User: How can a small protein grip a surface that mixes exposed strand backbone, greasy side chains and scattered charges? The target is a GNAT family acetyltransferase from Roseobacteraceae.

Target sequence: MLQVIRRGWVRVAFDAQGPAGFIARDGQCIHALYVHPRARGTGLGRALLDQAKIDQPRLILWVLADNRPARGFYARQGFVEAGQGRGQGNDENLPDIRMVWHARADTGRQGDPA

Starting minibinder: QEFYIVSLGGGKFTIEDADVGDYDGEPDADPTTKLVARKRMRKVLKEMIKEIKELEKKVKDDPRKLAILRAILDFFKEVLKEIEEEIKELQ

In silico complex, binder last:
């Protein structure tokens, strides 16, 4: 359920021609990232994610396992695949991959014993 | 290529320069994966359209904010229309 979108967690990017993309999230969980075809190749998707990274110490999303290009995109943005599972919104019984990004002030030494 | 960001529902207009990075184009996925992804986006867009209409009521006395919200609403409706058409084609 996306009821929490009403709490102001939607950001819309504008270019000179108007709205060009958006990110929808609830706290740490990204529900959607959209880039209009006219803004492809401009780095807009990265810009929307980078803004979300400023606001959050950690971001989480679910991507279909068979959507390998999307998985590649998020991996290039620093997300790490953190297990398979069934996201709450996966109504089609297709496998989901949970991807996680962490903000760290202390880099390179992230060996938490978890 | 300059972008600015509008935050919805949180009450702030935030303008931030975006650093232009590598290409982030849409991937070629198989039709079943595309269909599910489009249905997920349809659900999000429908909820966001509801949110924008409610927010318009709260800012009806601010013409600049209202104009921005209407541009966003029109954009979401156009994207939703395109997604509905894609869903029909993929089914």

Advisor: It has to replace the water there with matching hydrogen bonds, nonpolar packing and opposite charges. Every structure and binding outcome discussed here is computed, not measured.

User: With the starting design as the current lead, what does F75M do?

Advisor: It is predicted to diminish binding. F75, on the binder's second helix, rests against target P19, A20, G21, Y34 and H36. Methionine keeps only P19, suggesting that a flexible chain covers this patch less well than a flat ring.

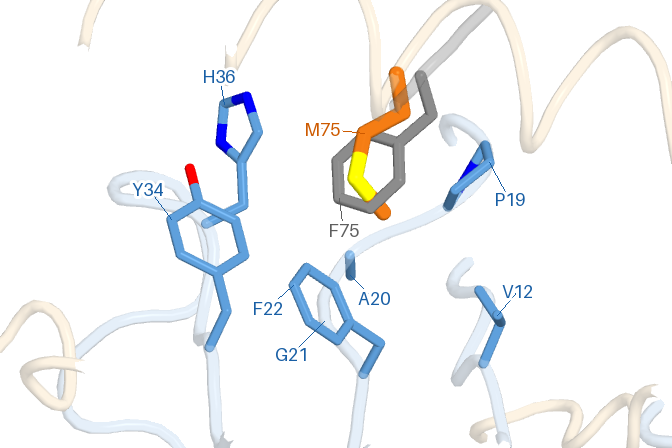
F75M, with the old side chain gray, the new one orange, and target residues including P19, Y34 and H36 blue. Dashes in these pictures mark polar contacts in a single prediction; some don't hold up in repeat predictions, and the text doesn't count them.

User: And D24E+E26F+E51L+F75Y?

Advisor: The predicted effect is negative. E26F removes a loop's salt bridge to target R40, E51L gives up packing against target I5, and Y75 loses target A20 and G21. Binder position 24 stays peripheral. Any of these losses could contribute.

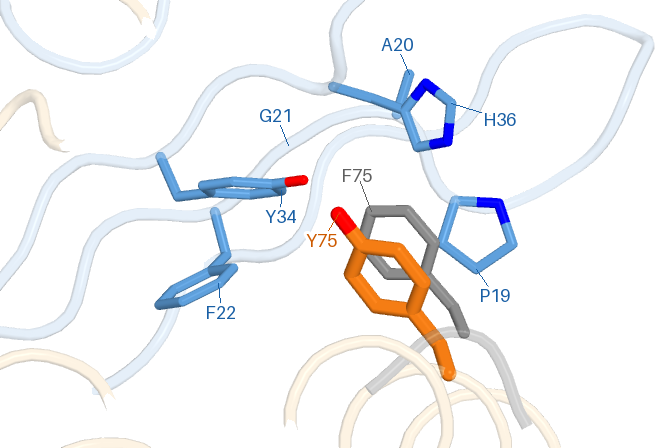
F75Y beside target P19, A20, G21 and Y34.

User: What about Y23R?

Advisor: Predicted binding is essentially unchanged. The loop tyrosine grazes target R40 and G41, while arginine settles against G41, apparently adding little. The current lead stays.

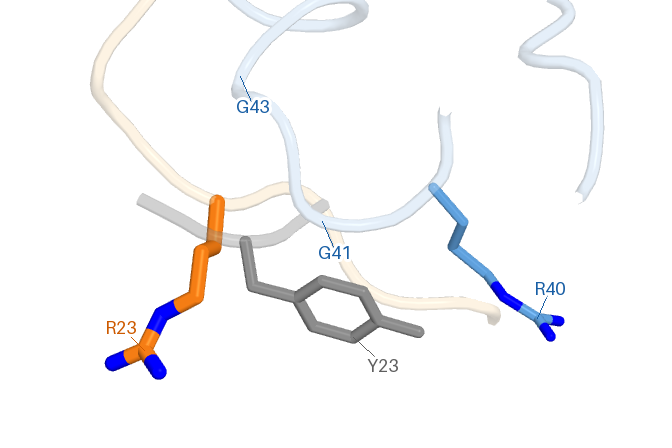
Y23R near target R40, G41 and G43.

User: How does G21N+T32Y+K39Y+F75Y fare?

Advisor: This candidate is predicted to diminish binding sharply. K39Y removes the charge that pairs with target E92, but the complex cannot be modelled reliably, so there are no new contacts to explain the result.

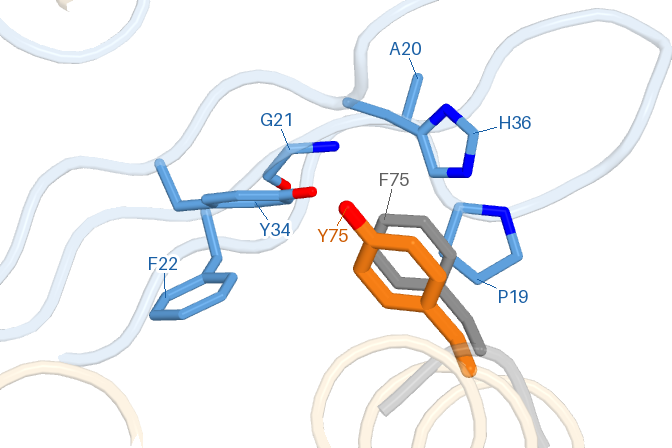
F75Y with target P19, F22, Y34 and H36.

User: What happens with Y4H+T14I+M41K+M48E?

Advisor: Its predicted effect is negative. The binder shifts, and position 4 on its strand loses a backbone hydrogen bond to target F14. On the first helix, both methionines give way to charged residues that leave target F22, plausibly because charge suits that greasy surface poorly. Binder position 14 makes no lasting contact either way.

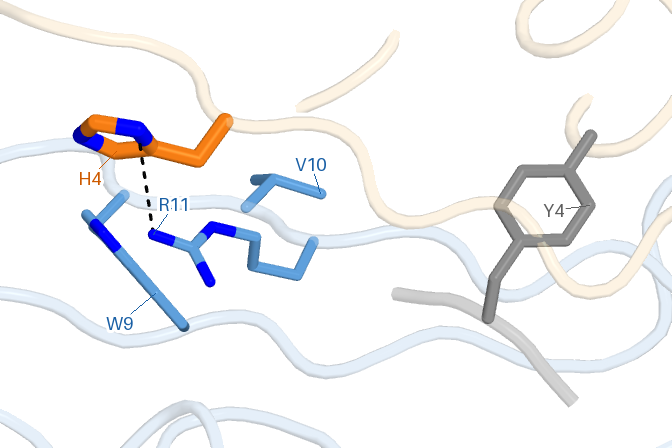
Y4H near target W9, V10 and R11, with the old binder overlaid on the new pose.

User: And F75V?

Advisor: Valine is predicted to diminish binding greatly. The pose moves, and V75 meets target V12, F14 and P19, abandoning A20, G21, Y34 and H36. It is probably too short to span the ring's patch.

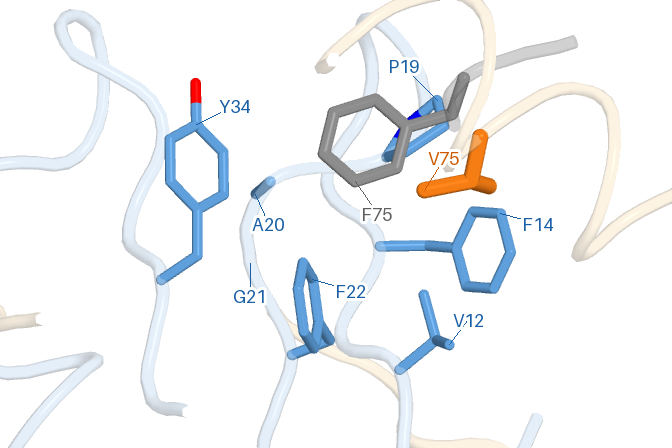
F75V among target V12, F14, P19 and Y34.

User: What does G21I do?

Advisor: It is predicted to boost binding, and this candidate becomes the current lead. The loop glycine skims target T42 and G43, and isoleucine only brushes A32, L33 and Y74. However, the pose shifts, bringing binder F3, I5 and F13 against target A47, L48 and A24, respectively. The benefit may be indirect, with a less flexible loop favoring a different fit.

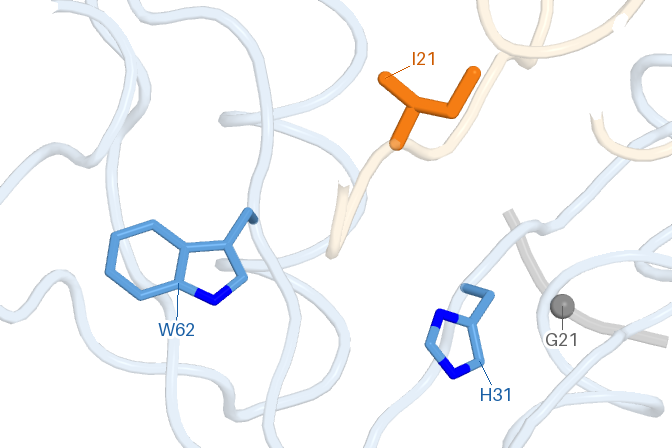
G21I near target H31 and W62, with the old binder overlaid on the new pose.

User: On that background, what about G10S+I15Y+D19N+F75Y?

Advisor: The predicted effect is strongly negative. D19N trades packing against target W62 and a salt bridge to R86 for a hydrogen bond to the Q88 backbone. Binder S10 and Y75 also gain hydrogen bonds to target backbone, but Y75 loses target Y34, and Y15 finds no stable partner. The added bonds apparently cannot offset the losses.

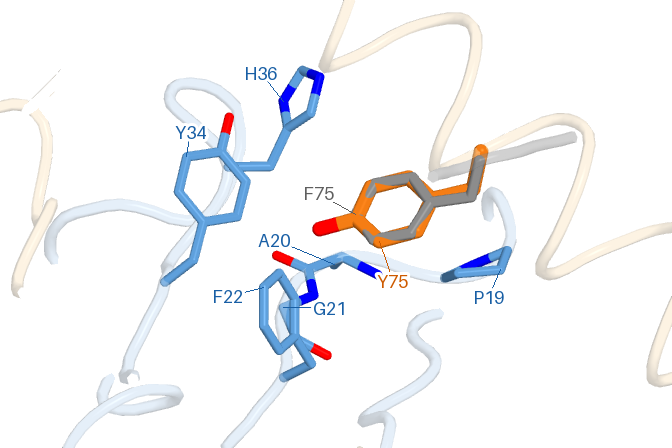
F75Y alongside target A20, G21, Y34 and H36.

User: And F75M in the current lead?

Advisor: Here it is predicted to diminish binding severely. Methionine reaches target P19 and A20 but loses G21, Y34 and H36, while binder I5 slips off target L48. Again, the ring's breadth seems to matter.

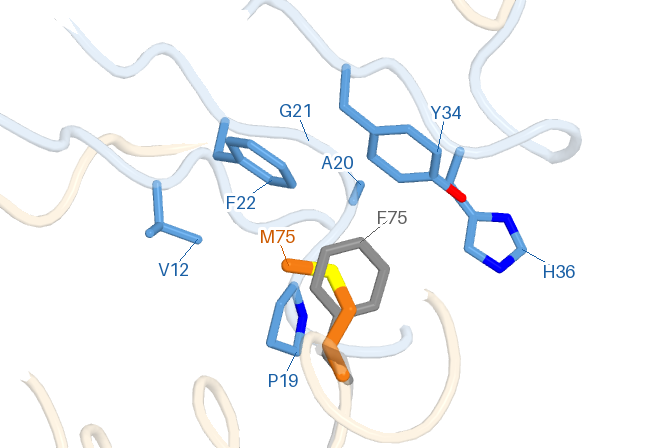
F75M facing target P19, A20, Y34 and H36.

User: How about Y4N+S7D+L45M+F76I?

Advisor: The predicted effect is positive, so all four join G21I in the current lead. On the binder's strand, D7 replaces a hydrogen bond to target R11 with a salt bridge and packing, while N4 loses packing against target F14 but keeps the backbone bond. On the helices, M45 adds target Y34 to its F22 contact, and I76 keeps F22 but loses V12. The charge pair is an appealing explanation, though no candidate isolates it.

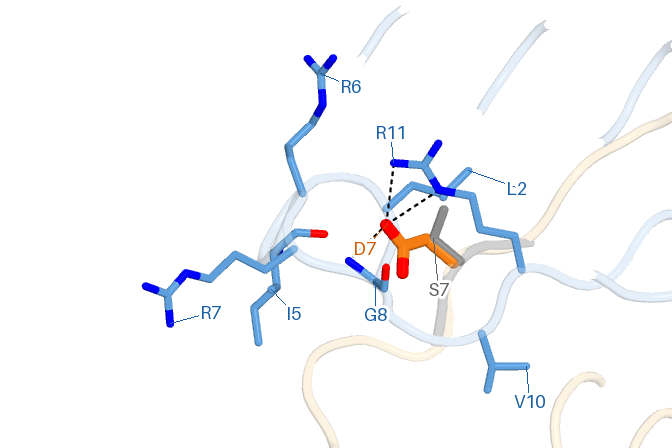
S7D near target R7, V10 and R11.

User: What does K12F change?

Advisor: The predicted effect is neutral, so it is not kept. The loop lysine grazes target W9, whereas phenylalanine lies against V10. Binder F13 loses target W9, perhaps cancelling the gains.

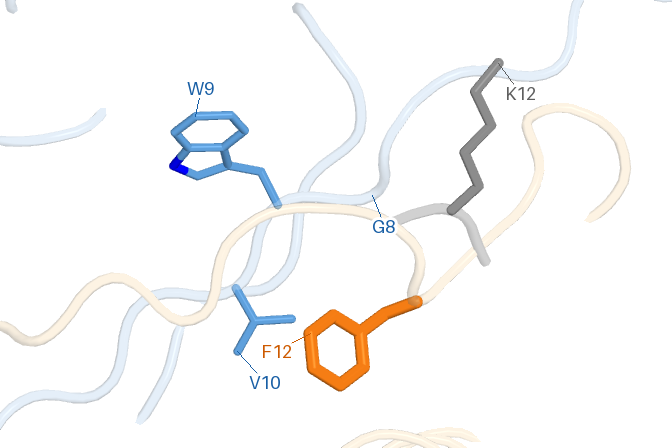
K12F beside target G8, W9 and V10.

User: And Y23T?

Advisor: Predicted binding holds level, and the current lead stands. Threonine contacts target F73, where tyrosine only brushes V35. Binder D19 and D30 move away from like charges, but binder D17 approaches target D96, so repulsion may simply be relocated.

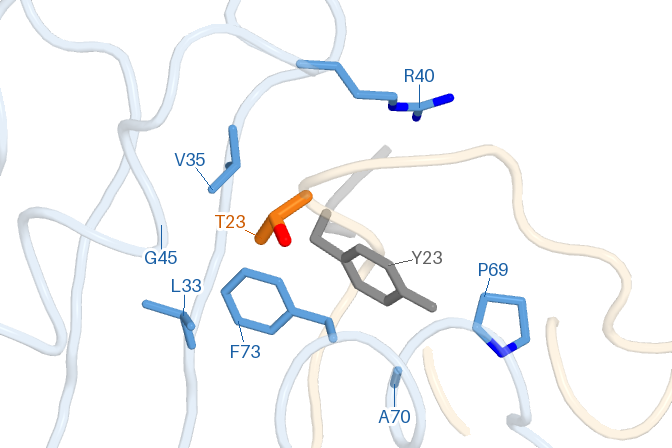
Y23T near target L33, V35 and F73.

User: What about D17K?

Advisor: It makes little predicted difference and is left out. The loop aspartate skims target H31, while the longer lysine leans on W62. The contacts do not explain why this brings no gain.

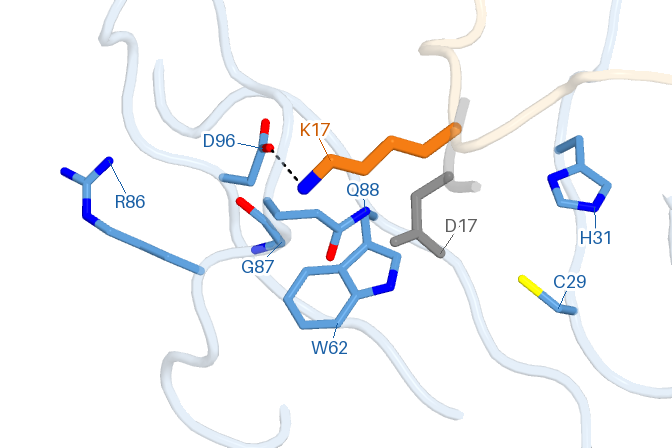
D17K with target H31, W62 and D96.

User: How does G11A+V20N+E51I+F75S do?

Advisor: This candidate is predicted to diminish binding markedly. Binder V20 nestles among target I30, L33, L61 and Y74, packing that polar asparagine gives up. Small S75 retains only target P19, and binder M41 loses F22 and A32. Target W9 gains binder A11 but loses position 51. Disrupting several nonpolar patches is the likely cause.

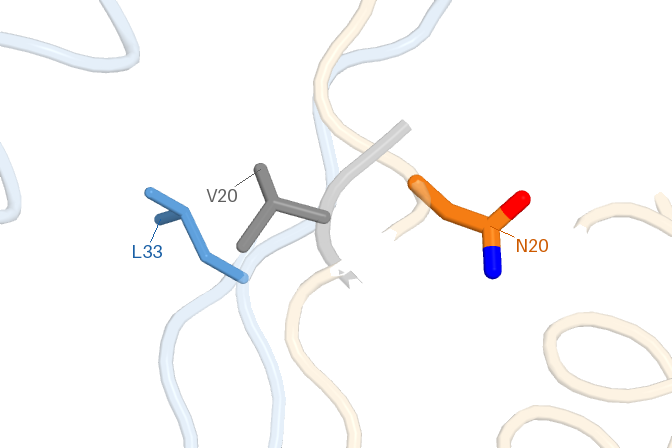
V20N near target L33, with the old binder overlaid on the new pose.

User: And N4E+D17K+M45L+R70Q?

Advisor: No real change in binding is predicted, so none is carried forward. E4 preserves the backbone bond to target F14, K17 reaches target W62, and L45 keeps target F22 while losing Y34. Binder position 70 has no consistent partner before or after.

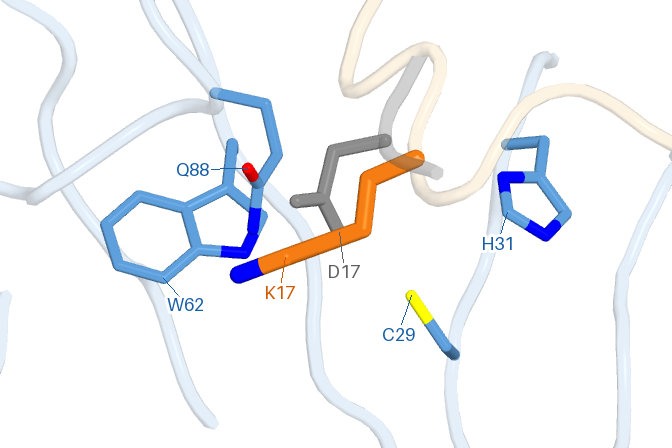
D17K beside target H31, W62 and Q88.

User: What does V79M do?

Advisor: Its predicted effect is neutral, leaving the current lead in place. On the second helix, methionine keeps valine's contact with target Y34 and adds H36. The cost of ordering a flexible chain may offset that.

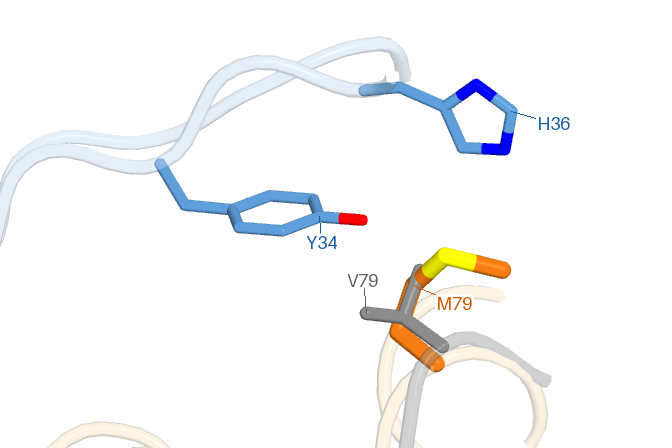
V79M next to target Y34 and H36.

User: And G10L?

Advisor: Binding is predicted to stay about the same. The loop glycine lightly touches target I5, R7 and W9. Leucine settles on target V10, but binder M48 loses that same contact, which looks like an exchange. It is not adopted.

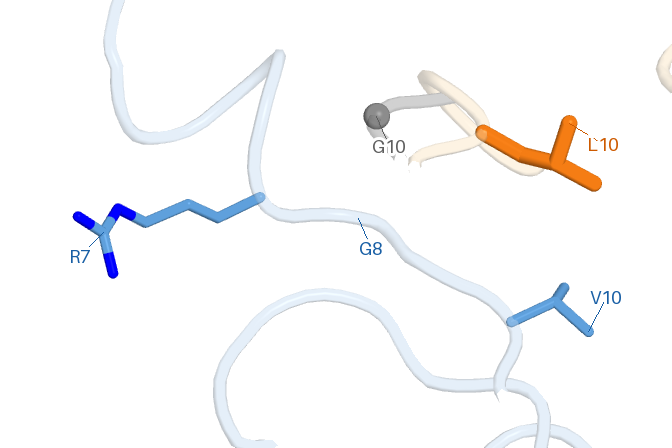
G10L near target R7, G8 and V10.

User: Which design comes out best overall?

Advisor: The predictions favor Y4N+S7D+G21I+L45M+F76I, which has a confidently modelled interface and better predicted binding than the start.

Final sequence: QEFNIVDLGGGKFTIEDADVIDYDGEPDADPTTKLVARKRMRKVMKEMIKEIKELEKKVKDDPRKLAILRAILDFIKEVLKEIEEEIKELQ

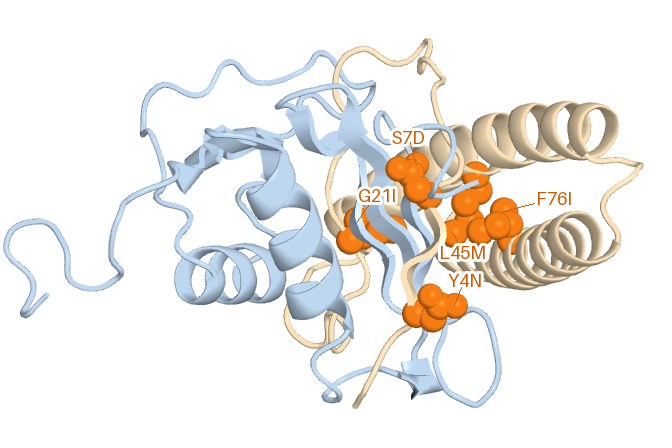
The final complex, with the target pale blue, the binder pale orange and the mutated side chains as orange spheres.

User: So what does this target want from a binder?

Advisor: The predictions favor a strand and adjoining loop whose backbone pairs with target W9, V10, V12 and F14, with nonpolar binder F3 and I5 against the target helix bearing A47. An acidic residue at binder position 7 complements target R11, although its separate contribution is unknown.

They also favor nonpolar side chains at binder positions 41, 44, 45, 48, 76 and 79 around target F22 and Y34, valine at 20, and isoleucine at 21, which seems to act through the pose. Binder R40 supplies a salt bridge to target D96. The clearest preference is phenylalanine at binder position 75: methionine and valine each diminish predicted binding, while tyrosine and serine appear only in combinations that do so.

The predictions argue against shrinking that ring, putting polar or charged groups on the greasy patches, and expecting an extra peripheral contact to help by itself.